Side-chain changes in a minibinder against RsfS

A tryptophan on one of the target's strands was the landmark of this binding site, which also offered leucines, aromatic rings and a pair of acidic side chains. The target was the ribosomal silencing factor RsfS from Chloroflexota, and its partner was a minibinder of 66 residues. All structures and all verdicts on binding here were computed, not measured.

Target sequence: MAKARKAAADADRSALDVARRIVELAEDKKAADIVLLDLGGLTTLADYFVVCSGGSERQLDAIANGIVGGMRDEKIRPFGREGTPASHWVLVDFGIVIVHIFTPPEREFYQLEKHWSEAKTVLRVQ

Starting binder: EEKVTPATFDEILLRLRKGRREILKEFEELGKLSDDNPEFRQAKEENFEKFKEAIKEAHEKRLEQQ

Here is the predicted structure of the unmutated complex.
């Protein structure tokens, strides 16, 4: 009973709706090259990645804070935030959606998207 | 001998989340769970560095398979 109610509450907001909202929040902070990847069928640990770029450490911080703050206003908190603007890769883990915020050189170095090359690109925002 | 496959990425994500949970538990039990605590920040940074290295290694092995 309590487990079923908790699951229903968690389903009030679909993973795709959460991921799309995160994309909007990243856009609001002028993140570049935003990609939403559908990981369905490839992993059971997350349904979506949101990958985007900021041009400076300050912008990485602004993007991360904008996403965390905007989602908090909607009652959704991350399980964790790893990395720093100084490390040029910030990861915000919302559970079924994971956000990756890079500077462009760091994004190119790790080529995160190639690990999930079979993933469907749901959308891309320049 | 064991090659990294697409399924291995689940293991990398699981390790990141497990490490974070262990760090949070440890620092909570010590009464030191604060973003202002340099030991806590260092522990999180080390956990993320392990994740980054695992992603790099998985990518390199995936390229060898192509």
């Amino acid at each position: 009973m309590a487990k079923a109610r908790k699951a229903a509450a968690d389903a009030d907001r679909s993973a795709l709706d959460v991921a799309r909202r995160i994309v909007e929040l990243a856009e609001d902070k002028k993140a570049a090259d935003i990609v939403l990847l559908d990981l369905g069928g490839l992993t059971t640990l997350a349904d979506y990645f949101v990958v985007c770029s900021g041009g400076s450490e300050r912008q990485l911080d602004a993007i991360a804070n904008g996403i965390v703050g905007g989602m908090r206003d909607e009652k959704i908190r991350p399980f964790g935030r790893e990395g720093t603007p100084a490390s040029h890769w910030v990861l915000v883990d919302f559970g079924i959606v994971i956000v990756h915020i890079f500077t462009p050189p760091e994004r190119e170095f790790y080529q995160l998207e190639k690990h999930w090359s079979e993933a469907k690109t749901v959308l891309r925002v320049q | 001998e064991e090659k990294v496959t697409p399924a291995t990425f689940d293991e990398i994500l699981l390790r990141l989340r497990k490490g974070r949970r262990e760090i949070l538990k440890e620092f909570e039990e010590l009464g030191k769970l604060s973003d202002d605590n340099p030991e806590f920040r260092q522990a999180k940074e080390e956990n993320f560095e392990k994740f980054k290295e695992a992603i790099k290694e998985a990518h390199e092995k995936r390229l060898e398979q192509q």

The binder met the target with two helices. On the first, F9 lay against target H115 and W116, while D10, L13 and L14 met the target loop carrying T43 and L45. Binder R17 formed a salt bridge with target D93, and R20 with target E82 and D93. On the second helix, F48, F51 and K52 gathered around that tryptophan, target W89. Each mutant was made from, and compared with, the best design so far, called the incumbent.

The first mutant combined F9L and D10S, and its predicted affinity fell far below that of the starting design. It could not be placed reliably on the target, so its new contacts were unknown. Leucine lacked the flat ring that had rested on target H115 and W116, and serine lacked the carboxylate that had hydrogen-bonded to target T43. Either loss could have mattered.

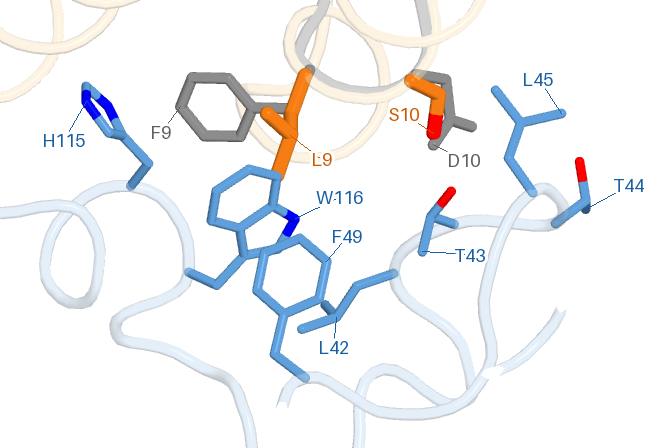
F9L and D10S overlaid on the incumbent's pose, with old side chains in gray, new ones in orange and target residues, including T43, L45, H115 and W116, in blue. Only one of the repeated predictions is pictured each time, with dashes for its possible hydrogen bonds; the description keeps to bonds found in a majority of the models.

In the presence of A58S, modelled binding appeared greatly diminished. Binder A58, on the second helix, had only grazed target H115, so the contacts did not explain why the mutant had no dependable binding position. Serine is more polar than alanine and less suited to a helix, and it may have disturbed the binder itself.

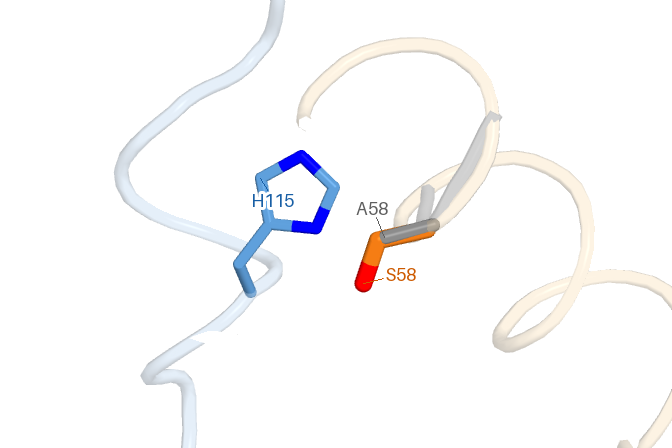
A58S overlaid on the incumbent's pose, beside target H115.

With D10N and R17I, the predicted complex seemed much more loosely bound, and its geometry was uncertain. Besides pairing with target D93, binder R17 had hydrogen-bonded to the backbone of target L45 and G95. An isoleucine side chain could do neither job. Asparagine removed the charge near target T43 at the same time, so the two effects could not be separated.

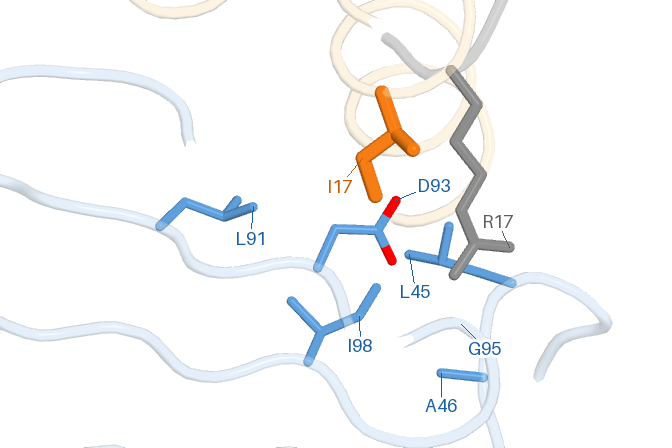
R17I with target L45, D93 and G95.

Computed affinity following F9H and K56Q decreased sharply relative to the incumbent. No trustworthy arrangement of the two chains emerged. Histidine offered target H115 and W116 a smaller, more polar ring, and glutamine shortened the side chain that had leaned on target F109 and Y110. Poorer nonpolar packing at either place was a possible cause.

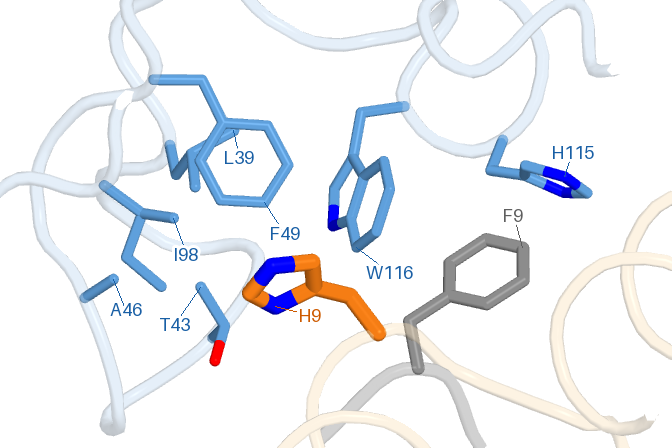
F9H superimposed on the incumbent's pose, with target F49, H115 and W116.

When D10P and F51W were present, predicted binding appeared far weaker, and the binder's placement was unresolved. Proline removed the side-chain hydrogen bond to target T43 and may have strained the first helix. Tryptophan added bulk where binder F51 had already fitted against target W89 and L91, though its own effect was not isolated.

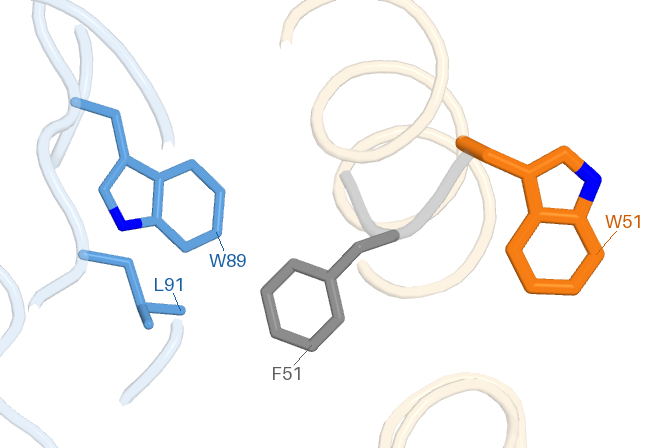
F51W overlaid on the incumbent's pose, with target W89 and L91.

With F48L and K52Q, the modelled complex seemed far less tightly held and had no reliable structure. Binder F48 had spanned target E82, G83, W89 and L91, and K52 had stretched along target W89 and Y110. The carbon chain of a lysine can pack well against aromatic rings, so both changes may have thinned the cover over the target's tryptophan.

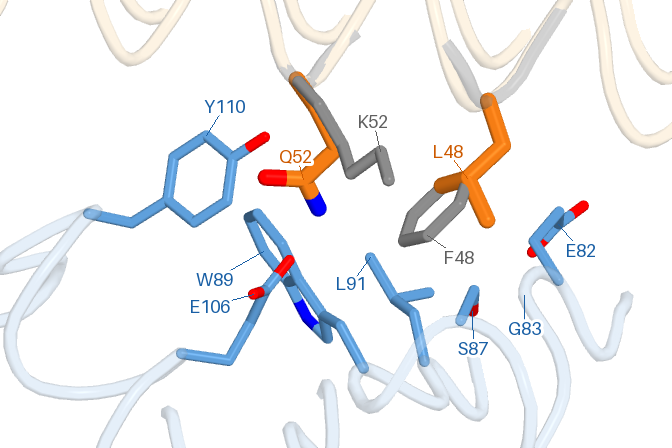
F48L and K52Q set onto the incumbent's pose, with target E82, W89, L91 and Y110.

Following K44D, predicted affinity for the target decreased. Binder K44, on the second helix, had only brushed target R81, but the aspartate brought a negative charge close to target E82. Binder R20 also lost its packing and salt bridge with target D93. Repulsion at the rim thus seemed to unsettle a neighbouring charge pair.

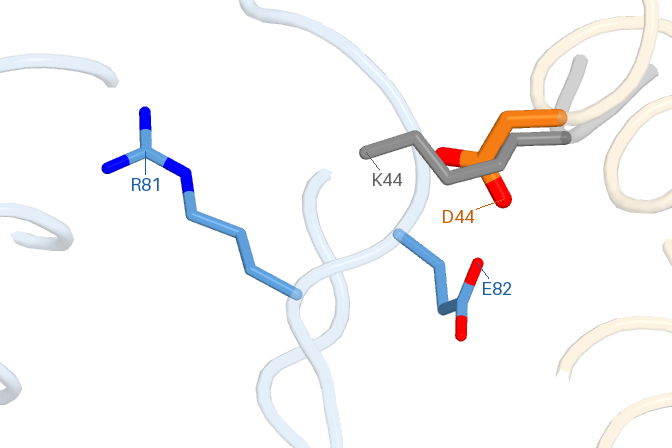
K44D beside target R81 and E82.

In the presence of D10Q and R17M, computed binding appeared severely reduced, leaving no credible placement to inspect. Methionine kept much of arginine's reach but could neither pair with target D93 nor donate hydrogen bonds to the target backbone. Glutamine offered target T43 a neutral amide. Length and polarity, at least in this combination, seemed poor substitutes for the two charges.

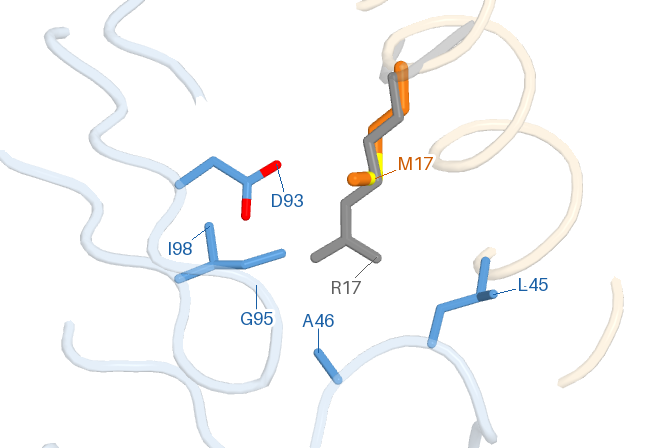
R17M overlaid on the incumbent's pose, with target L45, D93 and G95.

With R20K and R62D, the complex was predicted to be much more loosely bound. Binder R20 had bridged target E82 and D93 while lying against target F79 and G80, whereas lysine held only E82. On the second helix, D62 gave up the salt bridge to target E118 and found no lasting partner. The binder shifted, and its K56 came away from target F109. Arginine's broad charged group probably suited the paired acids better, but either change could have driven the decline.

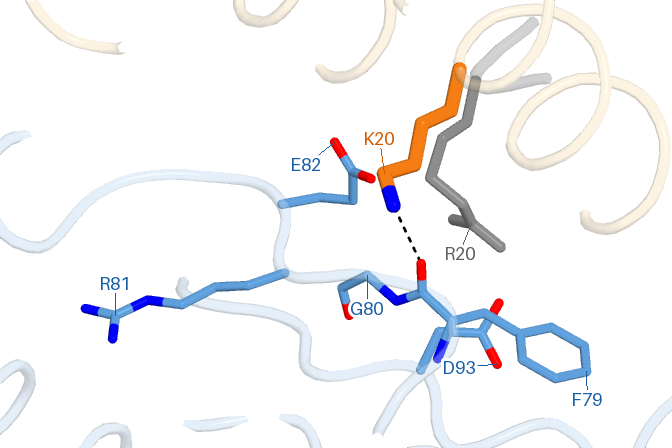
R20K with target F79, G80, E82 and D93.

Expected affinity after F48V and H59Q dropped steeply, and the model gave no firm position for the binder. Valine, short and branched, was unlikely to cover target W89 and L91 as phenylalanine had. Binder H59 had hydrogen-bonded to target Q111 and rested against both it and target K114. Glutamine could in principle keep such a bond, but had no ring to pack.

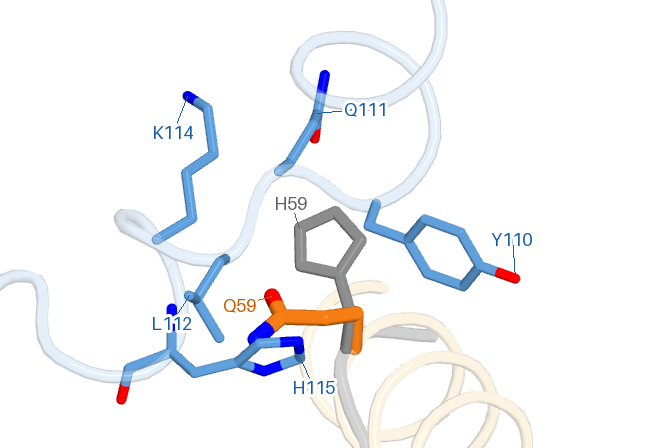
H59Q superimposed on the incumbent's pose, with target Q111, K114 and H115.

In the mutant carrying L13R and F51L, predicted binding appeared greatly diminished, with no clear docking geometry. Binder L13 had nestled against target L45 and I98, a nonpolar spot where burying an arginine would probably be costly. The accompanying change took an aromatic ring away from target W89 and L91 and may have contributed too.

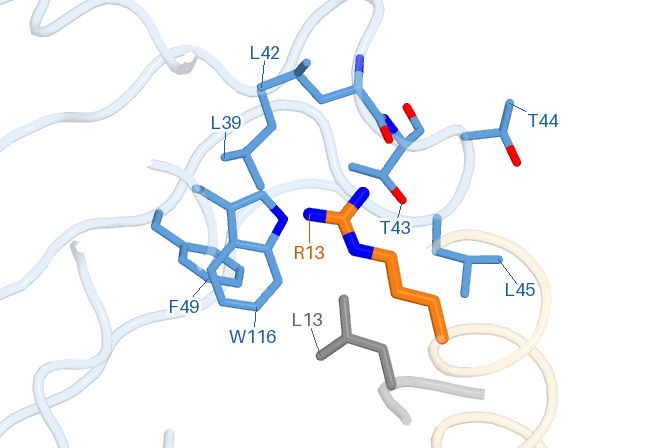
L13R overlaid on the incumbent's pose, with target L45, F49 and W116.

With F9S and F48L, the computed complex seemed far looser, and its contacts could not be assigned. Each binder helix lost a phenylalanine, one facing target W116 and the other target W89. The result was consistent with a need for large nonpolar surfaces there, although neither position had been changed alone.

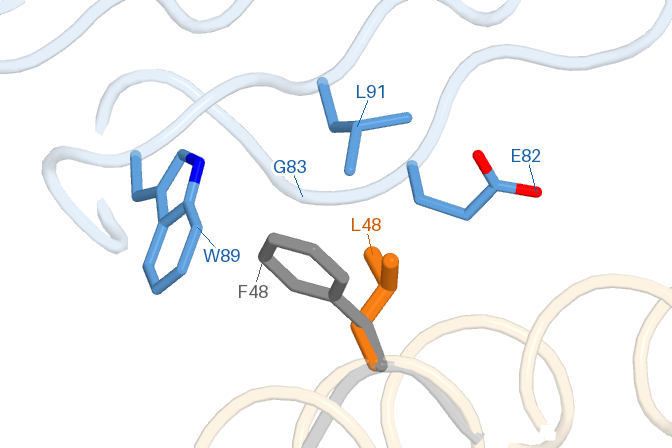
F48L set onto the incumbent's pose, with target E82, G83, W89 and L91.

Predicted affinity following K44M was roughly maintained, and the incumbent stayed. Like the lysine, methionine made only glancing contact with target R81, and it also skimmed target E82. The positive charge at binder position 44 therefore looked dispensable, which suggested that K44D had suffered from adding a negative one.

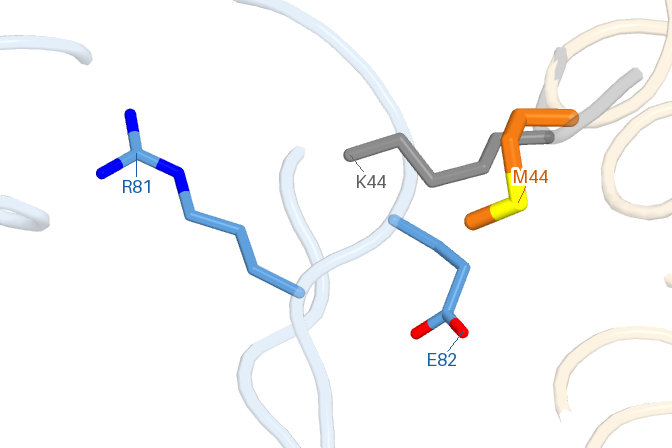
K44M beside target R81 and E82.

In the presence of D10S alone, modelled binding appeared much weaker, and the binder could not be positioned with any certainty. Binder D10 had hydrogen-bonded to target T43 and packed against target T43 and L45. Serine's short, neutral hydroxyl was apparently no replacement. This change was damaging enough that the first mutant could say little about F9L, and it cast similar doubt on the other pairs involving binder D10.

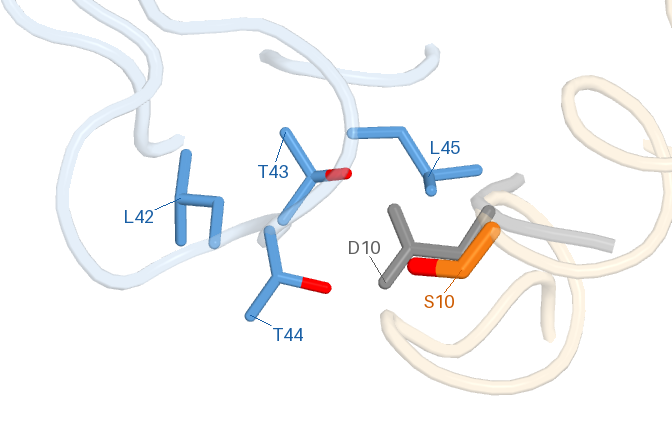
D10S overlaid on the incumbent's pose, with target L42, T43, T44 and L45.

With R17V and K56Y, the predicted complex seemed much less secure and lacked a well-defined arrangement. Valine could not reproduce arginine's bonds to target D93 and the nearby backbone, and tyrosine put a bulky ring where lysine had met target F109 and Y110. Every nonpolar replacement of binder R17 had fared badly, though always alongside a second change.

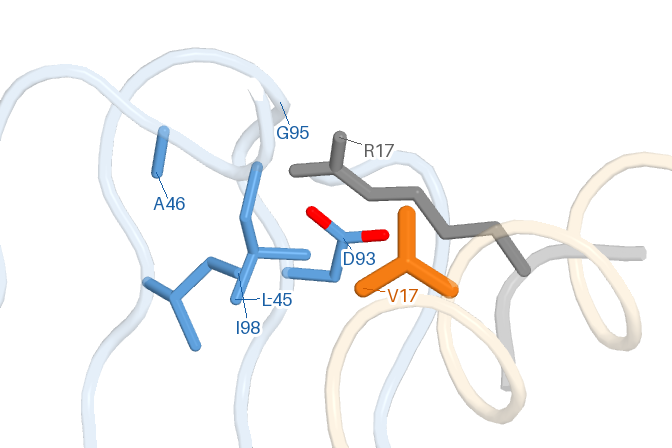
R17V with target L45, D93 and G95.

Following R62W, computed affinity increased, and this mutant became the incumbent. Binder R62 had formed a salt bridge with target E118. Tryptophan instead lay against target K114 and H115, and binder H59 gained a hydrogen bond to target H115. An exposed salt bridge often contributes little because water competes for both charges, so a broad ring on the target's helix was plausibly the better trade. The aspartate tried earlier had lost the same bridge without supplying that packing.

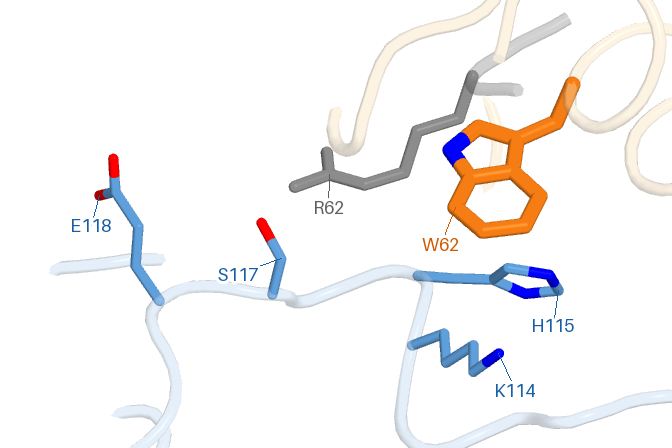
R62W with target K114, H115 and E118.

With P6L and D10E added to the R62W incumbent, predicted binding appeared enhanced, and both changes were carried forward. Binder P6, early in the first helix, had scarcely reached target H115 and W116, whereas leucine settled against W116. In the incumbent, D10 had hydrogen-bonded to target T43 and W116 and touched target L45. Glutamate kept only the bond to T43, and binder L13 lost contact with target I98. The leucine's packing may have outweighed these losses, but neither change was tested alone.

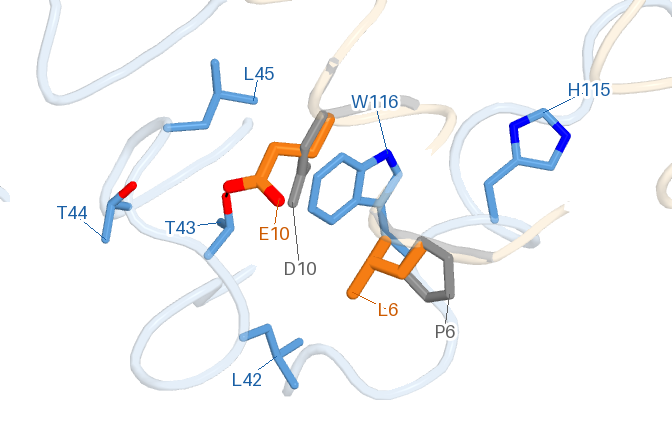
P6L and D10E with target L42, T43, L45 and W116.

With E10W, the modelled complex seemed far more loosely bound than the incumbent, so glutamate was retained. Tryptophan lay on target L45 but gave up the hydrogen bond to target T43. The binder moved, and its F9 lost contact with target H115. Taken with D10S, this suggested that binder position 10 needed an acidic hydrogen-bond acceptor more than extra nonpolar surface.

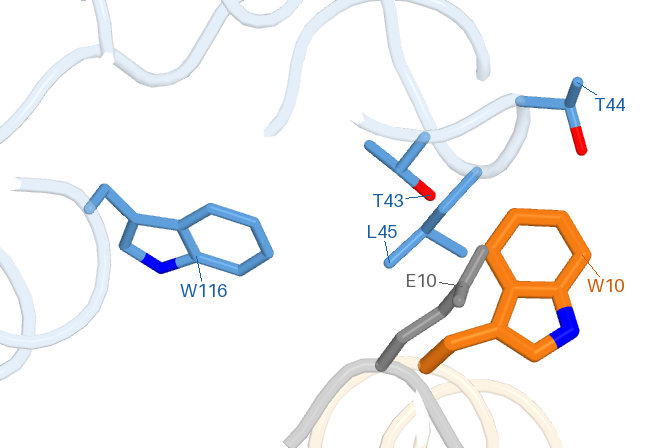
E10W with target T43, L45 and W116.

Predicted affinity following I55M and K56A rose, making this mutant the incumbent. Binder M55 rested against target W89 and Y110, as isoleucine had, and A56 still reached target F109. Nearby, binder H59 gained a hydrogen bond to target Q111. The unchanged partners left the gain largely unexplained. Flexible methionine may have fitted the rings better, or alanine may have steadied the helix.

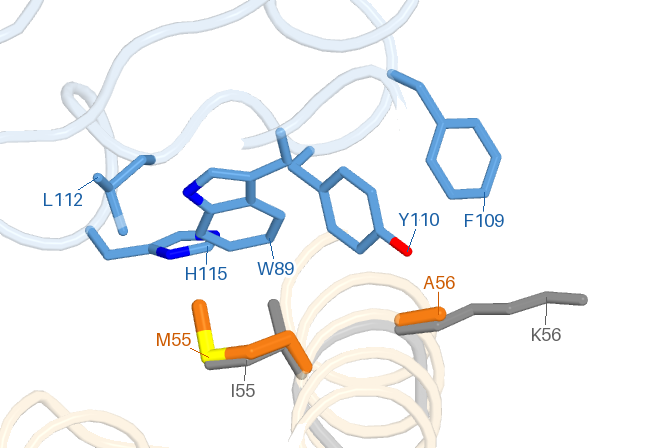
I55M and K56A with target W89, F109 and Y110.

That mutant was the best design overall. It carried P6L, D10E, I55M, K56A and R62W, its interface was modelled with confidence, and it was predicted to bind far better than the start.

Final binder: EEKVTLATFEEILLRLRKGRREILKEFEELGKLSDDNPEFRQAKEENFEKFKEAMAEAHEKWLEQQ

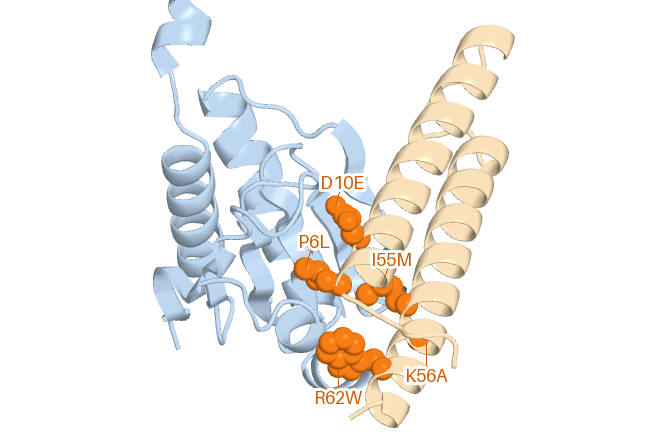
The whole final complex, with the target in pale blue, the binder in pale orange and side chains that differ from the start as orange spheres.

Against this target, the predictions favored a nonpolar core flanked by specific polar anchors. In the core, binder F48, F51, K52 and M55 surrounded target W89, L16 met target L91, and L13 and L14 covered target L45. The anchors were an acidic side chain at binder position 10 for target T43, arginines at 17 and 20 for the target's acidic patch at E82 and D93, and H59 for target Q111 and H115. Among these positions, only 10 was probed by single changes, so the case for the others, and for a phenylalanine at binder position 9, rested on contacts and paired changes.

At the rim, the predictions favored tryptophan at binder position 62 against target H115 and, within their respective pairs, leucine at 6 against target W116 and alanine at 56 against target F109. They disfavored a negative charge at binder position 44 near target E82, serine or tryptophan at 10, serine at 58, and combinations that shrank the core's aromatic rings, put a charge at 13 or replaced either anchoring arginine.